# Nanobody mutations against a Nitrososphaera Roadblock/LAMTOR2 protein

The target is a Roadblock/LAMTOR2 domain-containing protein from Nitrososphaera.

Target sequence: MAEAKQFCADVLALDPSIRFAGVADSTGMSVHFVYRDGLVPLLSQEETVKSMLQAVLRSGTRVTLENKLGECAYTLSLYKKVKRVTIPLRPPTTSRPNAILMISLDANVNHDAVIDGKVMPFLQQARLEL

Starting nanobody, numbered sequentially: QVQLQESGGGLVQAGDSLRLSCAASGRTDSILFMGWFRQAPGKEREFVAASFGGGLIADSVKGRFTISRNNAKNTVYLQMNSLKPEDTAVYYCVAVQFSGSDKNVDFGTTLYWGQGTQVTVSS

The predicted pose of the binder on its target:
């Protein structure tokens, strides 16, 4: 099992436009996150932890629709200053997520190229188990 | 280390109110927030409330439950009004301790859980 800190560092390294990578467990309160070197975060650490908890809660709501819509691959929020992506992490033994990966990107990046081209392929081989 | 002590649980009738308290002791200086989860028999533990600023409340209890915190006492309170039989559960206090490094850009949390207090709501 990859440690959550190293997992976040590996995600951050996939592309220079990734500002932040964080993982929250199913409670939304056991979190680890890393920032790109030299970044001045837009949110405080407390705001970041609250935001990750809220993302876990929203993900739980989406899971209730998956028997009809299929598995949610990720969600994207486009802000003027940043792009944010939330990705449910699913153990190989179940379809239910046991964690959430949150990524923020520079606002002017082609998010499809980063997420679909680099992040999602990396996650197909991810070793984070909870 | 952080120790948590819940109090205020009990047996009540539908429509009644209860107030839960959770006091934190030990190394409390880096507690980021406190909150409540609950677990009914045969169900997964679920989020109830967290003491961020003005409080974050689970949709299932919004309008009936409120959370408040006394920072000087490191104590969080859950006011539970209009209780229903489906609120029956063990209620667990949680404290979230923040850890980070000024040298690094990596951060994490450590969770401390209380022993739980039983709330039973009879119809």
């Amino acid at each position: 099992m990859a440690e959550a800190k190293q997992f976040c560092a590996d995600v951050l390294a996939l592309d220079p436009s990734i500002r932040f990578a964080g993982v929250a467990d199913s409670t939304g309160m056991s979190v680890h996150f890393v920032y790109r070197d030299g970044l001045v975060p837009l949110l405080s650490q407390e705001e970041t932890v609250k935001s990750m908890l809220q993302a876990v809660l929203r993900s739980g709501t989406r899971v209730t629709l998956e028997n009809k819509l299929g598995e949610c691959a990720y969600t994207l929020s486009l802000y003027k200053k940043v792009k944010r992506v939330t990705i449910p992490l699913r153990p190989p033994t179940t379809s239910r997520p046991n964690a959430i990966l949150m990524i923020s990107l520079d606002a002017n990046v082609n998010h499809d190229a980063v997420i679909d081209g680099k992040v999602m392929p990396f996650l197909q081989q991810a070793r984070l188990e909870l | 280390q952080v120790q948590l002590q819940e109090s205020g649980g009990g047996l009540v009738q539908a429509g009644d109110s209860l107030r839960l308290s959770c006091a934190a002791s030990g190394r409390t200086d880096s507690i980021l927030f406190m909150g409540w989860f609950r677990q009914a028999p045969g169900k997964e533990r679920e989020f109830v409330a967290a003491s961020f600023g003005g409080g974050l409340i689970a949709d299932s209890v919004k309008g009936r439950f409120t959370i408040s915190r006394n920072n000087a006492k490191n104590t969080v309170y859950l006011q539970m009004n209009s209780l229903k039989p489906e609120d029956t559960a063990v209620y667990y206090c949680v404290a979230v301790q923040f850890s980070g490094s000024d040298k690094n850009v990596d951060f994490g949390t450590t969770l401390y859980w209380g022993q739980g207090t039983q709330v039973t709501v009879s119809s």

All structures and binding effects described here are computed, and none has been measured.

## L32K, L56S, F107Y, T109S

This mutant is predicted to weaken binding sharply, and the starting design remains the working design. Originally, binder Leu32 (CDR1) and Leu56 (CDR2) rest against helical target residues, while Phe107 and Thr109 (CDR3) hydrogen-bond along a target strand. All four replacements are more polar, but without a reliable bound structure the cause stays open.

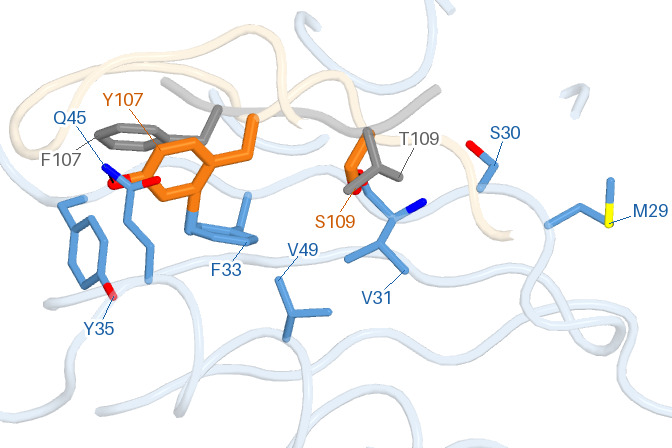
F107Y and T109S near target Val31, Phe33 and Tyr35, with old side chains gray, new ones orange and target residues blue. The close-ups each come from a single predicted structure, whose polar contacts are dashed; the description keeps to bonds found in a majority of the models.

## L32I, F33Y, L56P, G108D

The calculation strongly disfavors this set. Binder Phe33 (CDR1) normally contacts target Met29 and Val49, a nonpolar setting that may not suit a hydroxyl, and proline restricts the CDR2 backbone. No dependable pose emerges to test either idea.

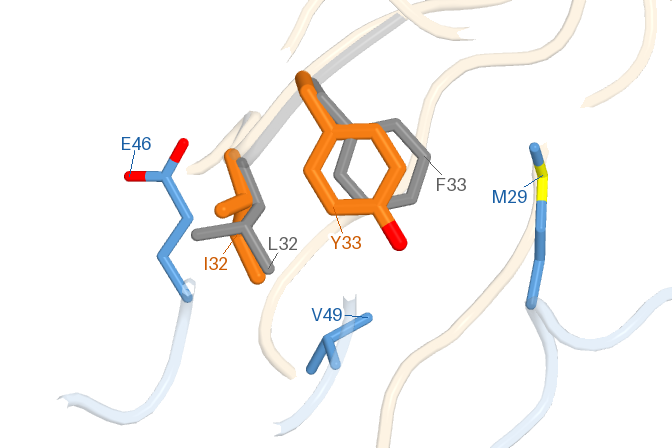
F33Y and L32I laid onto the earlier pose, near target Met29, Glu46 and Val49.

## F98L

Predicted binding improves, and F98L enters the working design. In CDR3, Phe98 contacts only target Gln45, whereas leucine also reaches target Phe33 and Val49. The smaller, branched side chain appears to fit better between strand and helix, although binder Val105 loses its packing against target Tyr35.

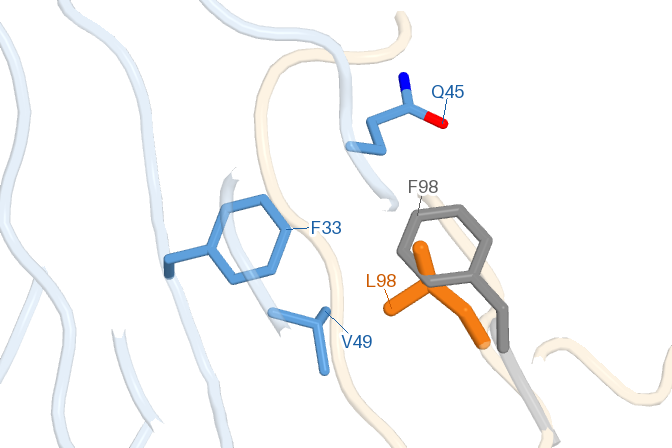
F98L with target Phe33, Gln45 and Val49.

## F52A, L56K, L111M

The modelled interaction gets much weaker. Binder Phe52 (CDR2) covers target Glu46, Val49 and Lys50, but alanine retains only Lys50. Binder Lys56 trades target Leu53 for Leu57, and Met111 (CDR3) keeps target Met29 while losing Ser30. Thinner coverage of the helix may contribute.

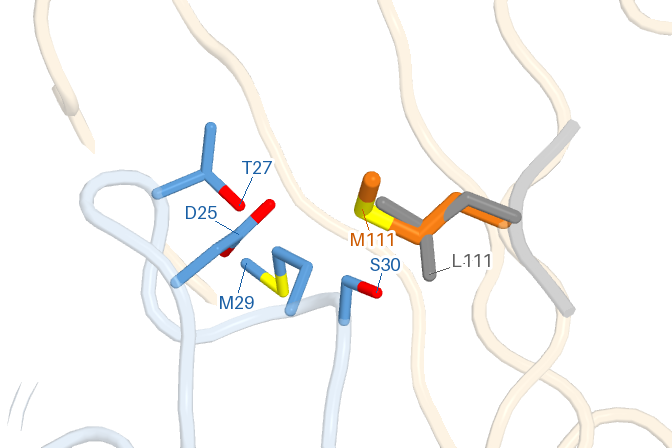
L111M with target Thr27, Met29 and Ser30.

## L32I, F107Q, L111I

Predicted binding is greatly reduced. Both isoleucines keep the contacts of the leucines they replace. Binder Gln107 preserves the backbone hydrogen bond to target Phe33 but no longer packs against Tyr35, and binder Leu98 loses target Phe33. Removal of the ring at 107 is a plausible cause, though it is not isolated.

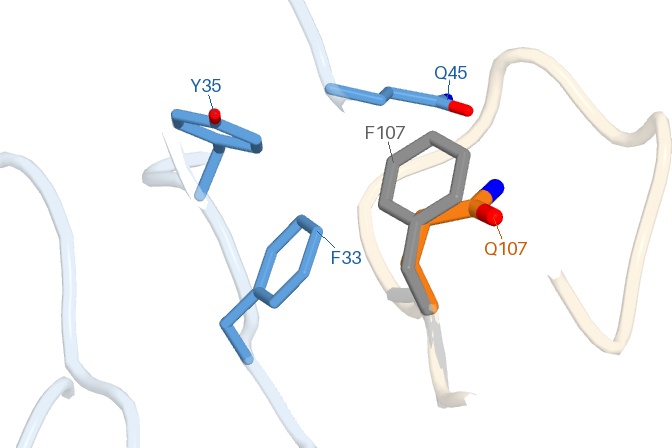
F107Q with target Phe33, Tyr35 and Gln45.

## L32P, F52I, V105I, D106I

These mutations are predicted to weaken binding. Binder Ile52 gives up target Glu46 and Val49 for Leu53, while Pro32 keeps its partners. In CDR3, Ile105 adds packing against target Tyr35 and Asp37, and Ile106 stays beside target Lys5 without a charge to complement it. The losses, which include binder Phe47 against target Met29, apparently outweigh the gains.

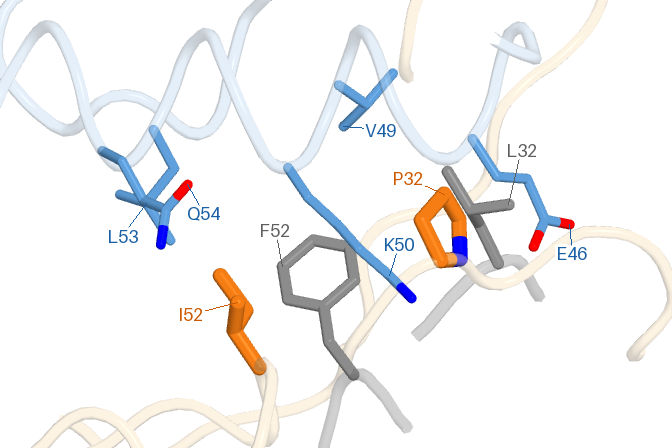
F52I and L32P with target Glu46, Val49, Lys50 and Leu53.

## L98V, F107I, T109S

This mutant is heavily disfavored by the calculation, which finds no convincing pose. Each mutation shrinks a CDR3 side chain: Leu98 and Phe107 both contact target Phe33 and Gln45, and Thr109 lies against target Val31. Trimming all three may leave the loop too little nonpolar surface to settle on the target.

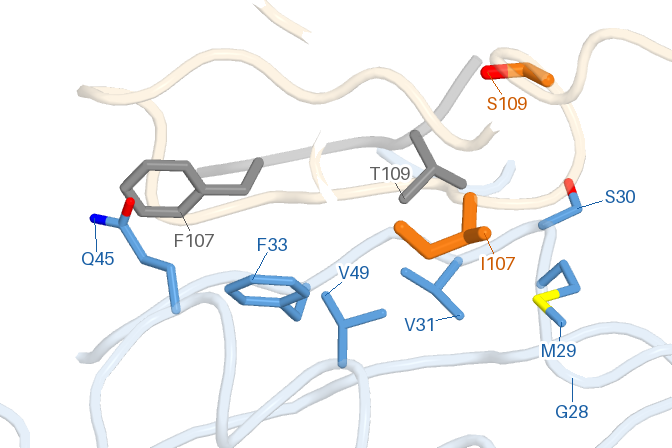
F107I and T109S laid onto the earlier pose, near target Val31, Phe33 and Gln45.

## F52E, L56V, T109W, L111S

Predicted binding falls steeply, again with no trustworthy structure. Binder Glu52 introduces an acid where phenylalanine met target Glu46 and Val49. Binder Trp109 puts a large ring where threonine hydrogen-bonded to the target backbone at Met29 and Val31. Either could be costly, but their effects cannot be separated from the other two.

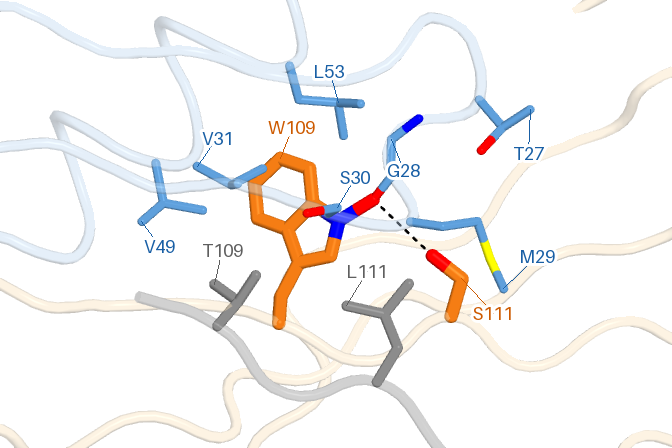
T109W and L111S near target Met29, Ser30 and Val31.

## L111W

On its own, L111W makes the modelled interaction far weaker. Leucine contacts target Met29 and Ser30, whereas tryptophan meets only Gly28. Binder Phe33 and framework Phe37 both lose target Met29, and Phe37 also loses Thr27. The indole seems too bulky, prying the binder away from this target loop.

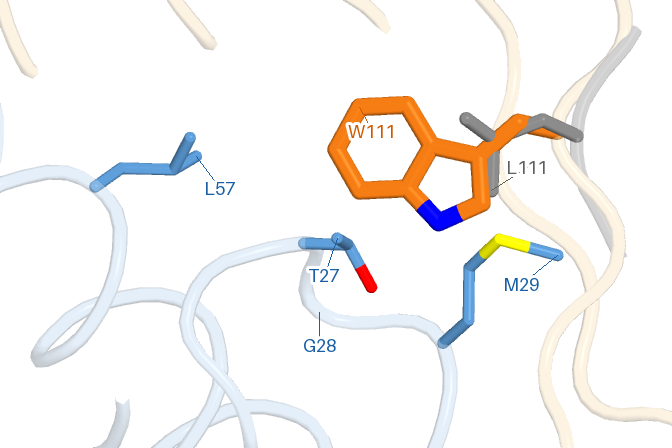
L111W with the old binder laid onto the new pose, near target Thr27, Gly28 and Met29.

## F52L, V105K, L111S

The calculation favors this mutant, which becomes the working design. Binder Leu52 keeps target Val49 and Lys50, and neighboring Gly53 gains a backbone hydrogen bond to Lys50. Binder Lys105 restores packing against target Tyr35. Binder Ser111 still contacts target Met29, now joined by framework Trp113, perhaps because serine leaves more room. Binder Phe33 and Phe47 each lose some packing, and no single mutation can be credited.

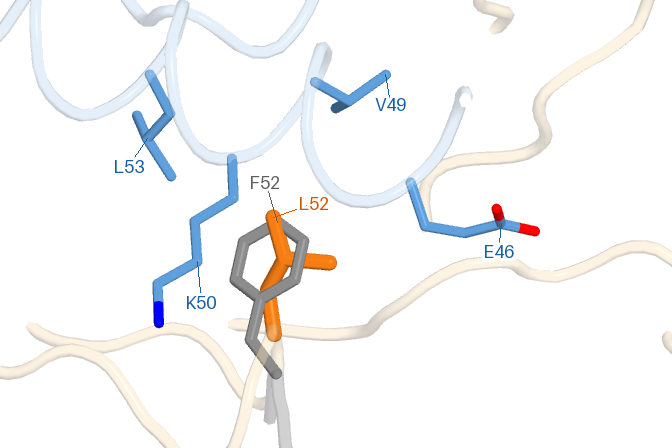
F52L with target Glu46, Val49, Lys50 and Leu53.

## G53L, V96Y, D106S

This combination is predicted to weaken binding greatly. Binder Leu53 (CDR2) adds contacts with target Glu46, Glu47 and Lys50, but Ser106 loses the salt bridge to target Lys5. Binder Tyr96 (CDR3) exchanges valine's packing on target Met29 for a hydrogen bond to the Gly28 backbone. Binder Phe33 and Val94 also lose Met29, suggesting that added bulk disturbs this nonpolar cluster.

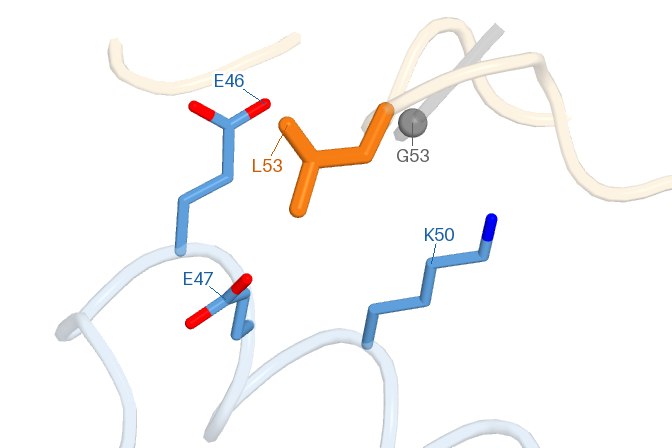
G53L with target Glu46, Glu47 and Lys50.

## G108S

Predicted binding is essentially unchanged, and the mutation is not retained. Binder Gly108 only grazes target Val31 and His32, while serine hydrogen-bonds to His32. That bond may merely replace similar bonds to water.

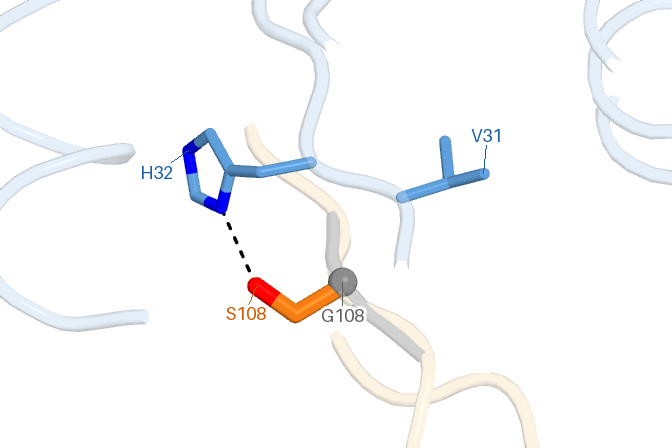
G108S with target Val31 and His32.

## L98F, K105R, T109Y, S111I

The modelled interaction weakens markedly, and the pose moves. Binder Phe98 has no stable target contact, and Tyr109 reaches target Phe33, Gln45 and Val49 at the expense of threonine's hydrogen bond to Met29. Binder Arg105 forms a salt bridge with target Asp37 and Ile111 packs more widely, yet binder Phe33 loses target Met29. The larger side chains probably displace the original fit.

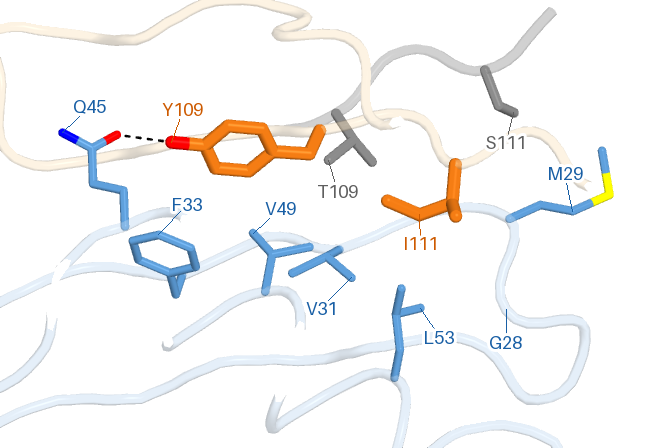
T109Y and S111I with target Met29, Val31, Phe33 and Gln45.

## F107Y

The calculation is about neutral on F107Y, so the working design keeps phenylalanine. Tyrosine preserves the packing against target Phe33, Tyr35 and Gln45 and the backbone pairing with Phe33, adding a backbone hydrogen bond to target His32. The shared ring seems to matter more than the hydroxyl.

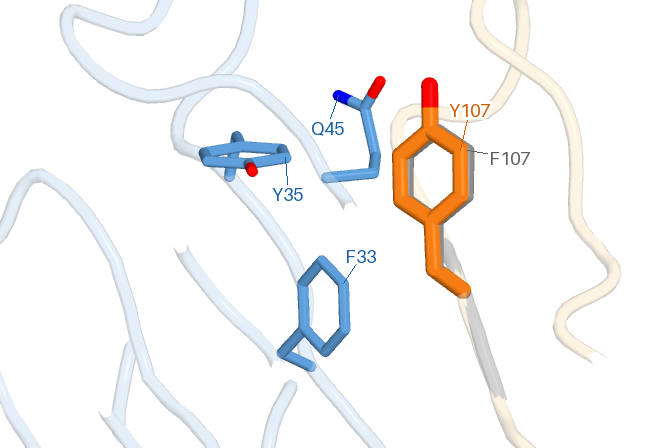
F107Y with target Phe33, Tyr35 and Gln45.

## A50M, L52E, F107I, G108I

Predicted binding drops substantially. Binder Met50 (CDR2) gains packing against target Met29 and Leu53, and Ile108 against His32. Binder Glu52 forms a salt bridge with target Lys50 but loses Val49. Target Tyr35 loses both its packing with binder position 107 and its backbone bond to Lys105, so loosened strand pairing may outweigh the additions.

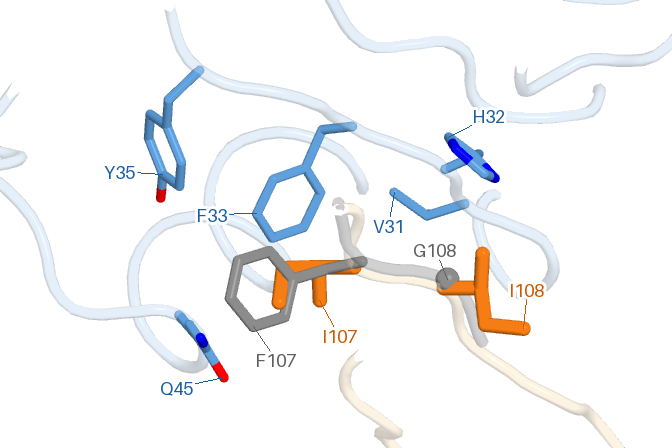
F107I and G108I with target His32, Phe33 and Tyr35.

## L98Y, K105W, F107Y

This mutant is disfavored by the calculation. Binder Tyr98 contacts only target Gln45, losing leucine's hold on Phe33 and Val49, while Trp105 keeps target Tyr35 and adds Pro41. Because F107Y alone is neutral, the other two mutations are likelier causes. A penalty from L98Y would agree with the earlier preference for leucine over a ring.

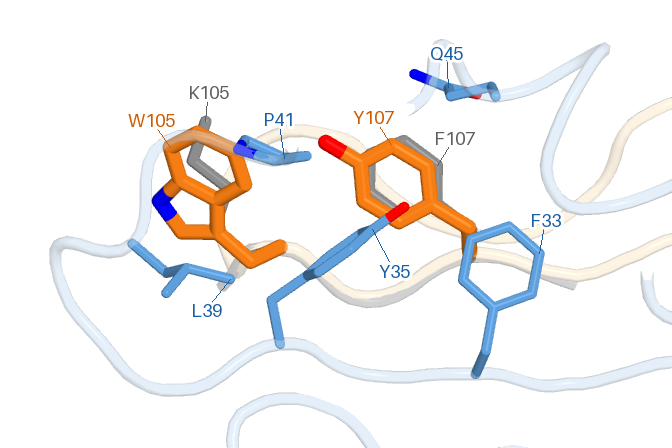
F107Y and K105W with target Phe33, Tyr35 and Pro41.

## L56V, N104K, D106E, G108S

These mutations are predicted to strengthen binding and are carried forward. Binder Glu106, longer than aspartate, keeps the salt bridge to target Lys5 and also hydrogen-bonds to His32, as does Ser108. Binder Val56 keeps target Leu53 and swaps Gln54 for Lys50, while Lys104 (CDR3) only brushes target Val34. Since G108S alone is neutral, the gain presumably needs at least one of the other mutations.

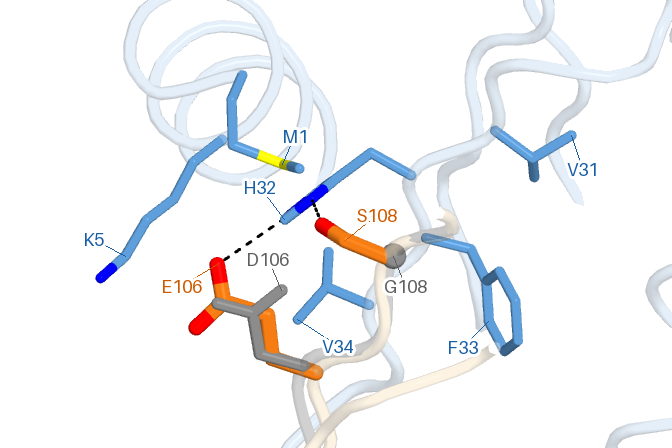
D106E and G108S with target Lys5 and His32.

## The final design

The best design overall carries F52L, L56V, F98L, N104K, V105K, D106E, G108S and L111S. Its interface is modelled with confidence, and its predicted binding is much stronger than at the start.

Final sequence: QVQLQESGGGLVQAGDSLRLSCAASGRTDSILFMGWFRQAPGKEREFVAASLGGGVIADSVKGRFTISRNNAKNTVYLQMNSLKPEDTAVYYCVAVQLSGSDKKKEFSTTSYWGQGTQVTVSS

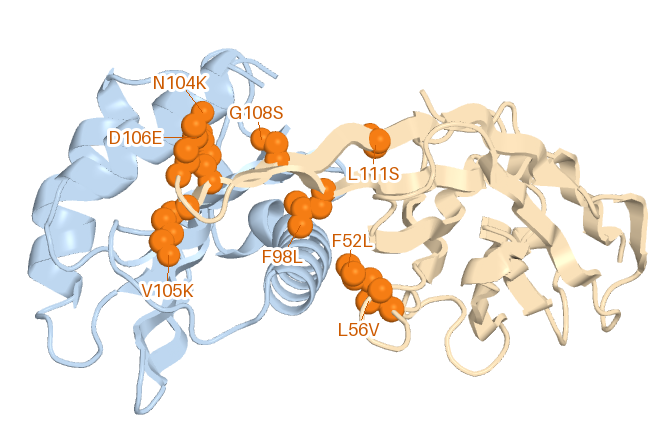
The final complex, with the target pale blue, the binder pale orange and side chains that differ from the start as orange spheres.

## What the predictions favor

The predictions favor a CDR3 that pairs with the target strand, with binder positions 105, 107 and 109 bonding to the backbone of target Tyr35, Phe33 and Val31. Position 107 suits phenylalanine or tyrosine, 109 threonine, and 106 an acid facing target Lys5, although the last two preferences rest on combined mutations.

Target Met29 is best surrounded by binder Phe33, Phe37, Val94, Val96 and Trp113. Serine at binder position 111 is compatible with this cluster, whereas tryptophan disrupts it and bulk at 96 or 109 is suspect.

Against the target helix from Gln45 to Leu57, the calculation favors nonpolar side chains: binder Leu32, Phe47, Leu52, Val56 and, most directly supported, Leu98. Rings at 98, and alanine or glutamate at 52, are best avoided. Extra hydrogen bonds or salt bridges offer little predicted benefit when the existing packing or strand pairing is lost.